# Substitutions in a minibinder against a cyanobacterial acyl carrier protein

Target, acyl carrier protein from Cyanophyceae: MESQSSQVMVSTNSETNQPDLESSSHLQLTAAEIQEWIVSYLADLLEIESEDVNVTIPFDRYGLDSSVAVGMTGDLEDWMGKKLDPTLLYDYPTIETLAKHLAEVP

Starting minibinder, 94 residues: SNVDDMTDAQKERLFDLLARDGLESIVRSVRRYLSAKRIRLHIRYFKVLLRYFIRVGDYRKARMARRFLRAFRILLRERIAKDARRRGLSGANQ

Computed backbone of the complex, before any changes:
Amino acid sequence: MESQSSQVMVSTNSETNQPDLESSSHLQLTAAEIQEWIVSYLADLLEIESEDVNVTIPFDRYGLDSSVAVGMTGDLEDWMGKKLDPTLLYDYPTIETLAKHLAEVP
Amino acid sequence: SNVDDMTDAQKERLFDLLARDGLESIVRSVRRYLSAKRIRLHIRYFKVLLRYFIRVGDYRKARMARRFLRAFRILLRERIAKDARRRGLSGANQ
């Protein structure tokens, strides 16, 4: 179903996780976190090492067509816990640009 | 979030994105990479796109969307059957 990035509406007593004090969807994933998720996703899909995933080239340079990239946005949406417009791939066709964009908007 | 929340402009862009690679390329990619869950997502997208193109009178795109939808339904059945085999089929499947 929808992805949950461990973002749950429960009180937490972990002091090392101060963001959970708000316990809401106001917690923002950073561009680095989003980028790492996408890198791990593609590395697993392509059966290559994460270090070999180039975040600056377009998704289609991996031999992945639009259906795979759109499928990824579905999994990313589930993980982030918020709705995503899959046509963002049109405007932000690299891991780096997509992750930066997603981190900047609520 | 699903495509029903998209504007007409977003629907046009989604179709352009999905149709760019052609049906044969997409079929190969889907067989190789997509889970049943993501195939169902595409079926939802093409259902909404088909309704949209019929409504706005773009029957060429409607016909293309219908071809994609039919293909994805076949791919879904294939994926489900493959997933059932991977579960080791204890012989209790209906």

The site was a mostly helical surface. At its centre lay the small and nonpolar target residues S66, S67, V68, V70 and G71. Target P86, T87 and Y90 extended it on one side, and target Y41 and L45 on the other. Around it ran an acidic rim that included target D65, D75, D78, D85 and D91.

Three binder helices met this surface. Helix 1 set L14, L17 and L18 against the region around target V70, T87 and Y90, with polar contacts from binder Q10, R13 and D21. Helix 2 brought I26 to target S67 and Y33 to target L45 and V68. Helix 3 covered target V70 with binder H42 and Y45, while its K37 and R38 formed salt bridges to the rim.

Every structure and binding effect here was a computed estimate, and none was measured. Each design was built on the running best and compared with it, and all substitutions were in the binder.

## 1. L14H+V30N

L14H+V30N was predicted to be severely damaging. Binder L14 had rested against target P86 and T87, whereas binder V30 had only grazed target S67. The variant could not be placed reliably, so there were no new contacts to read. A polar histidine may have suited the proline surface poorly, or asparagine may have unsettled helix 2, but the two effects were not separated.

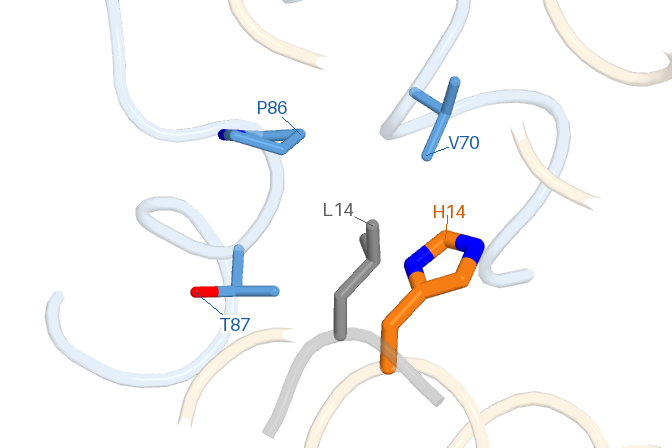
Binder L14H, with the old side chain in gray, the new one in orange and target V70, P86 and T87 in blue. The close-ups each come from a single predicted structure, whose polar contacts are dashed; only those that persist from model to model count as bonds in the text.

## 2. Q10S

Q10S was predicted to be neutral. Binder Q10, in helix 1, had made a hydrogen bond to target D85, and serine made one too. A shorter polar side chain apparently served about as well at this edge of the site. The starting design remained the running best.

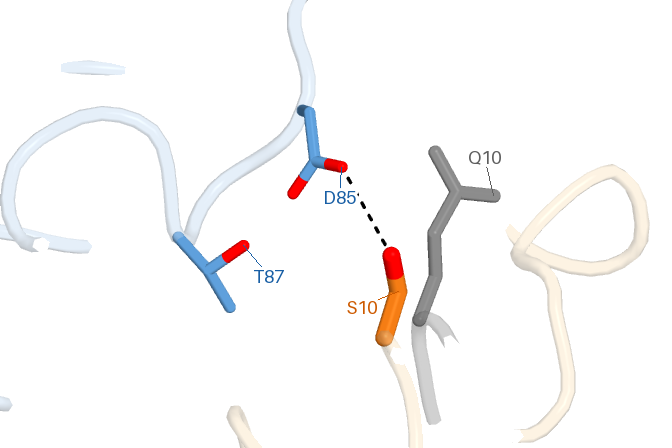
Binder Q10S beside target D85 and T87.

## 3. D21A+R38Y

The design with D21A+R38Y ranked far worse. Binder D21 had hydrogen-bonded to the side chain and backbone of target S66, although it sat near the like charge of target D65. Binder R38 had lain along target G71 and G74 and paired with target D75 and D78. No dependable complex emerged for the variant. Any relief of charge repulsion was probably outweighed by lost hydrogen bonds, by the difficulty of fitting a rigid ring against the target helix, or by both.

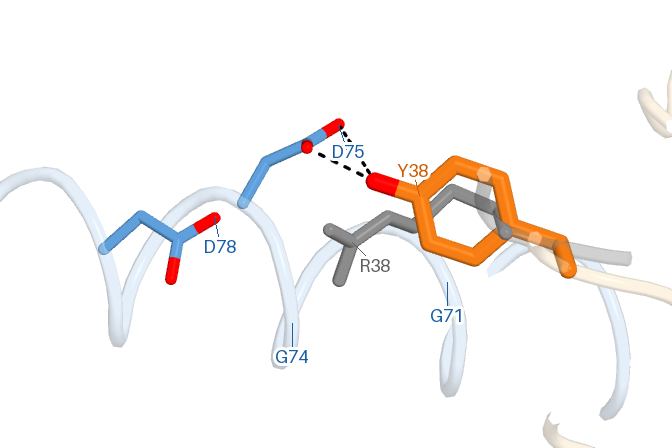
Binder R38Y with target G71, G74, D75 and D78.

## 4. L17S+V30D

L17S+V30D was predicted to be strongly deleterious. Binder L17 had nestled against target S66, L89 and Y90, with a backbone hydrogen bond to that serine, while binder V30 had hardly reached the target. How the variant would sit was left uncertain. Serine would offer little of leucine's nonpolar surface, and a charge at position 30 might have disturbed the binder's own helix packing. Either could account for the loss.

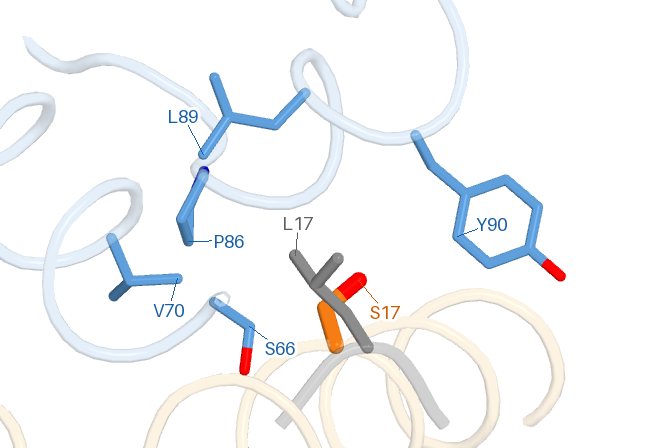
Binder L17S, overlaid on the earlier design's pose, with target S66, V70, P86, L89 and Y90.

## 5. S1H+R38Y

Together, S1H+R38Y were predicted to be very harmful. Binder S1 had only brushed target E77 and K83, whereas binder R38 had been closely engaged with the acidic rim. Again the prediction did not settle on a binding mode. R38Y had now appeared in two badly ranked designs, which made tyrosine the likelier cause, though it was not tested alone.

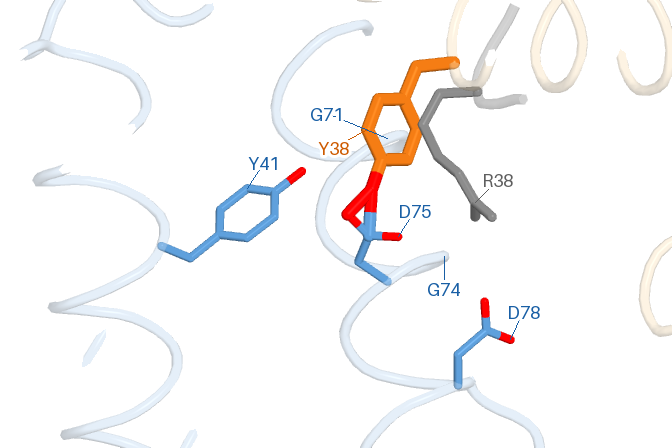
Binder R38Y among target Y41, G71, G74, D75 and D78.

## 6. I26V+H42Y

I26V+H42Y ranked worse. Shortening binder I26 to valine left only a faint contact with target S67. Tyrosine at binder position 42 kept the histidine's contacts with target S67 and V70 and added a hydrogen bond to the backbone of target G71.

Helix 1 changed as well. It gained contacts, including a hydrogen bond from binder D16 to target Y90, but binder L14 came away from target P86 and T87, and binder D21 lost a hydrogen bond to target S66. The larger ring may have shifted how the binder sat, at a cost that the new bonds did not repay.

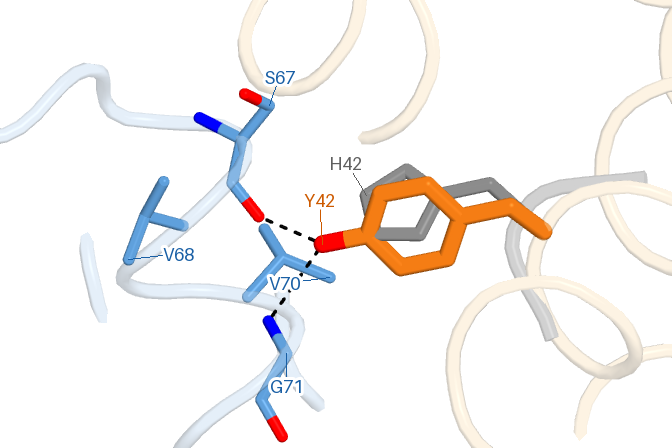
Binder H42Y with target S67, V68, V70 and G71.

## 7. L18F

L18F was predicted to be highly advantageous. Leucine at this helix 1 position had reached only target V70, while phenylalanine spread across target S66, S67 and V70. Binder I26 also gained contact with target D65, and binder L41 with target V70. The broad ring probably filled space over these small residues and helped the neighbouring helices settle. As the only substitution, it could be credited with the gain, and this design became the running best.

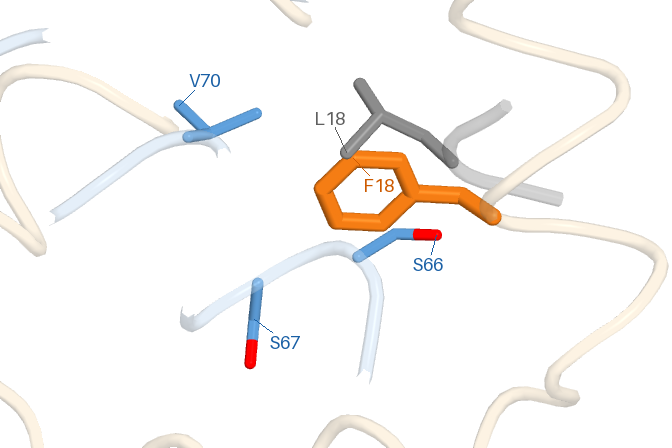
Binder L18F next to target S66, S67 and V70.

## 8. L14K+I26V

With L14K+I26V, the design ranked far worse than the running best. Binder L14 had covered target P86 and T87, and binder I26 had leaned on target D65 and S67. The variant had no trustworthy placement. As in design 1, a polar replacement for L14 accompanied a large loss, suggesting that this patch preferred a nonpolar partner even on an acidic target. However, I26V had also been part of an earlier loss and may have contributed.

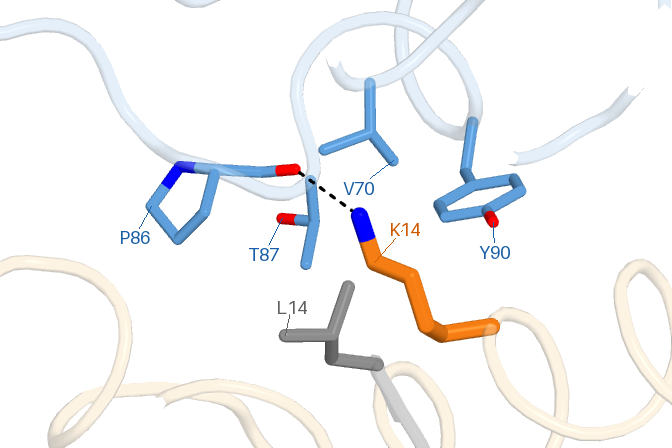
Binder L14K with target V70, P86, T87 and Y90.

## 9. L34Y+L41D

The pair L34Y+L41D was predicted to be heavily damaging. In the binder loop before helix 3, L34 had contacted target S67 and V68, and tyrosine lay against target S67 and G71 instead. Aspartate at binder position 41 largely gave up the leucine's contact with target V70.

Binder R13, L14 and L17 all lost their packing against target T87. New polar contacts, including a salt bridge from binder R32 to target E47, did not compensate. A carboxylate beside a nonpolar valine was a plausible cause, although the tyrosine could not be cleared.

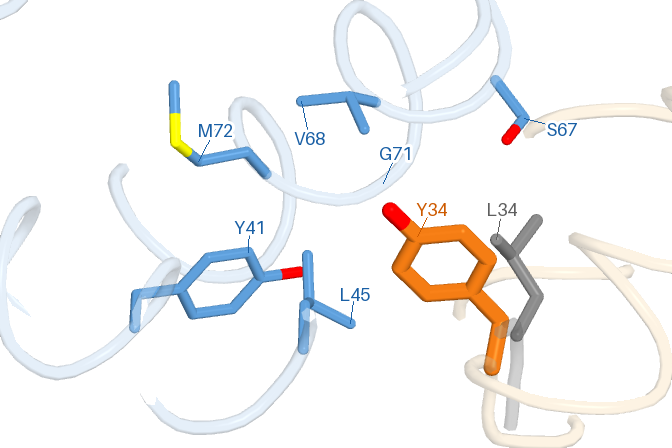
Binder L34Y near target Y41, L45, S67, V68, G71 and M72.

## 10. L17M+H42Y

L17M+H42Y ranked far worse. Methionine preserved the contacts of binder L17 with target S66, T87 and Y90, and binder Y42 again added a hydrogen bond to the backbone of target G71. Meanwhile binder L34 parted from target S67, and binder L41 from target V70. Tyrosine had now twice coincided with lost packing elsewhere, but these modest changes did not explain the size of the drop.

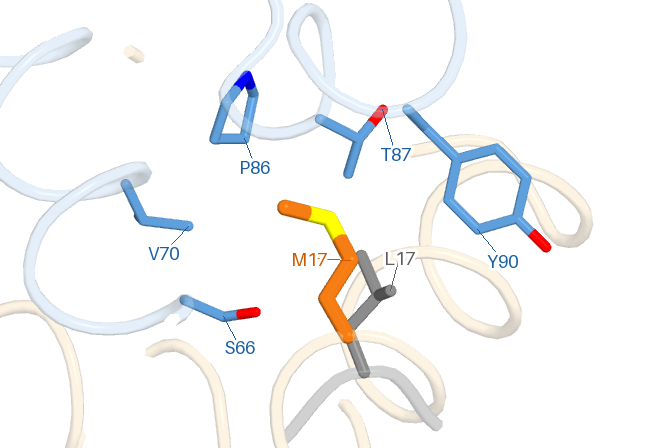
Binder L17M with target S66, V70, P86, T87 and Y90.

## 11. S25N+L34N

S25N+L34N was predicted to be beneficial, and both substitutions joined L18F in the running best. Binder position 25 stayed at the fringe of target D65. Asparagine at position 34 gave up the leucine's packing against target S67 and V68 and only skimmed the surface.

Elsewhere, binder S29 gained a hydrogen bond to target S67. At the N-terminus, binder N2 moved from target K83 to L84, and binder S1 lost a backbone hydrogen bond to target E77. Asparagine often suits loops and may have eased the turn between helices, but the contacts gave no clear explanation and neither substitution was isolated.

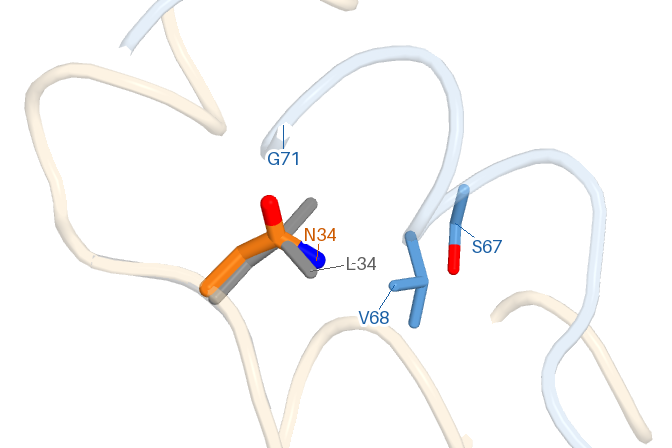
Binder L34N beside target S67, V68 and G71.

## 12. H42R

On its own, H42R was predicted to be severely deleterious. Binder H42 had fitted against target S67 and V70 while hydrogen-bonding to the backbone of that serine. With arginine, the complex could no longer be modelled with confidence. Taken with the two tyrosine designs, this suggested a tight central space that suited a compact polar ring better than a longer side chain.

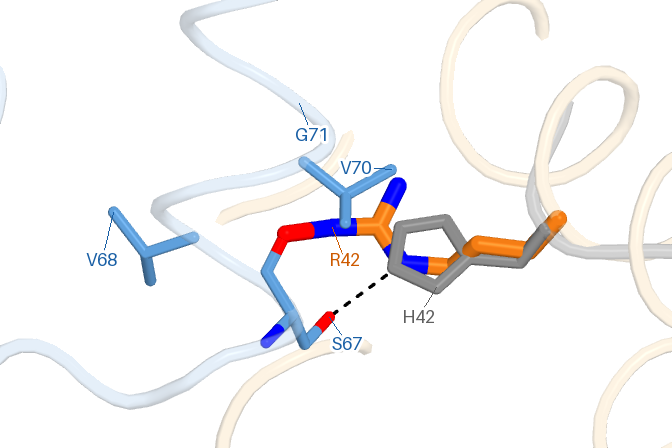
Binder H42R with target S67, V68, V70 and G71.

## 13. Y33K

The Y33K design ranked worse. Binder Y33, in helix 2, had spanned target L45 and V68, and lysine retained only the contact with target L45. Binder L17 also lost its backbone hydrogen bond to target S66, though binder L14 picked up target P86. A thin, charged side chain presumably covered this hydrophobic patch less well than an aromatic ring.

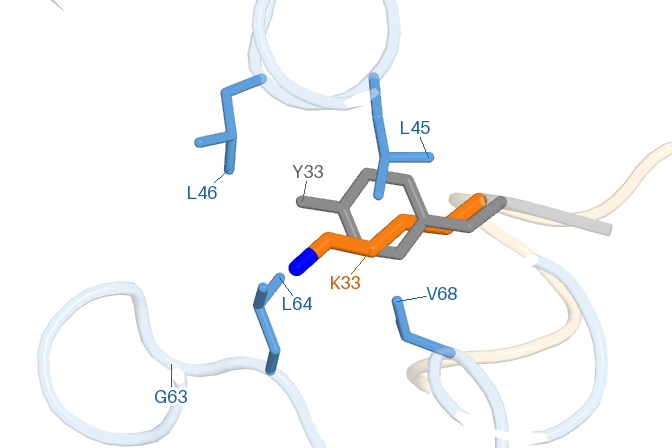
Binder Y33K near target L45, L46, G63, L64 and V68.

## 14. R20K+R38Q

R20K+R38Q was predicted to be helpful, and both were carried into the running best. Binder R20 had scarcely met target Y90, and lysine made no lasting contact. Glutamine at binder position 38 exchanged the salt bridges to target D75 and D78 for hydrogen bonds to target Y41, D75 and the backbone of G71. Binder N34 also gained a hydrogen bond to the backbone of target S67.

The contacts pointed to R38Q, although R20K could have shared in the gain. Position 38 evidently did not need a charge, so any penalty from the earlier tyrosine more likely came from its shape.

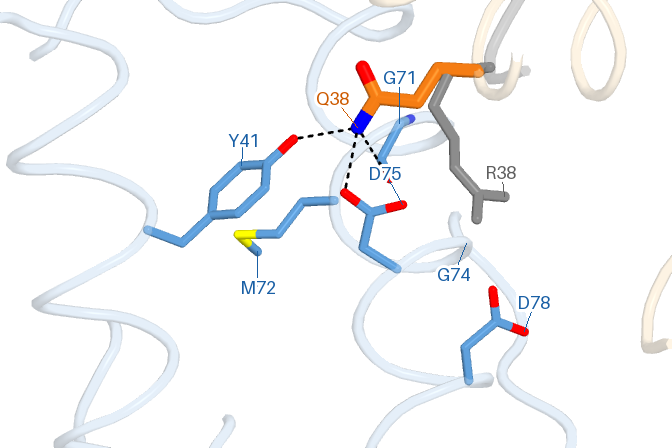
Binder R38Q among target Y41, G71, M72, G74, D75 and D78.

## 15. S1F

S1F was predicted to be harmful. The binder's first residue had hovered near target E77 and K83, and phenylalanine stayed just as loosely beside target E77 and L84. Binder N2 lost its packing against target L84. The ring seemed to disturb its neighbour without finding a pocket of its own, and it was not kept.

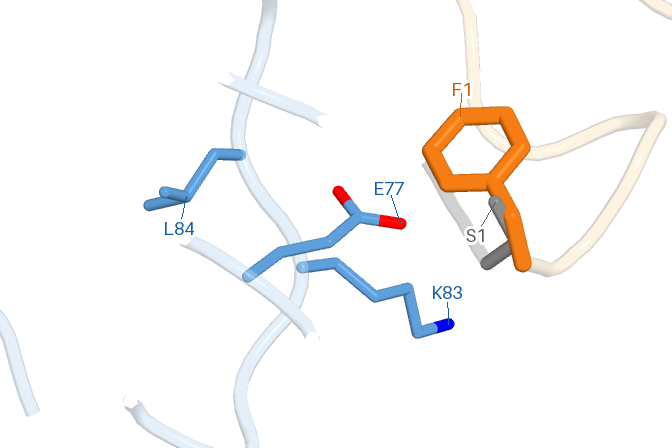
Binder S1F with target E77, K83 and L84.

## 16. F18L+K37R

F18L+K37R ranked far worse. Leucine at binder position 18 still touched target S66 and S67 but no longer reached target V70. Arginine at position 37 kept the lysine's salt bridge to target D78, and binder L14 gained contact with target P86. Given design 7, removal of the aromatic ring was the more probable cause.

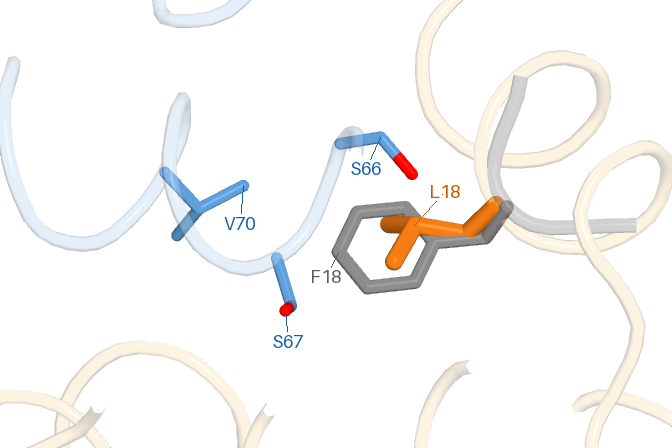
Binder F18L next to target S66, S67 and V70.

## The overall best design

Design 14, carrying L18F+R20K+S25N+L34N+R38Q, was the best of the series. It ranked far better than the start, and its interface was confidently predicted.

Final sequence: SNVDDMTDAQKERLFDLFAKDGLENIVRSVRRYNSAKQIRLHIRYFKVLLRYFIRVGDYRKARMARRFLRAFRILLRERIAKDARRRGLSGANQ

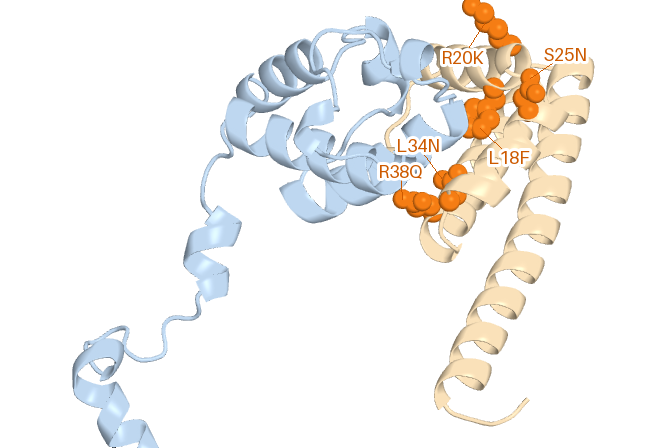
The whole final complex, with the target in pale blue, the binder in pale orange and the side chains that differ from the start as orange spheres.

## What the predictions favored for this target

The clearest preference was for an aromatic ring at binder position 18, covering target S66, S67 and V70. Beside it, the predictions favored the compact binder H42, bonded to the backbone of target S67, and the aromatic binder Y33 over target L45 and V68. Leucines at binder positions 14, 17 and 41 also appeared worth keeping, although that evidence came only from paired substitutions.

Around this centre, well-placed polar groups were favored. Glutamine or serine at binder position 10 could reach target D85, and the best design had neutral amides at positions 34 and 38, bonding to target S67 and to target Y41, G71 and D75, respectively. It also retained salt bridges from binder R13 and K37 to the rim, and hydrogen bonds from binder D21 and S29, though none of these residues was tested alone.

The predictions argued against arginine at binder position 42, lysine at 33 and phenylalanine at the N-terminus. Less directly, they disfavored tyrosine at 38 or 42, valine at 26, and polar or charged residues at 14, 17, 30 and 41. Although the target was acidic, designs that added positive charge over its uncharged surface ranked worse, and close fit there appeared to matter more than overall charge.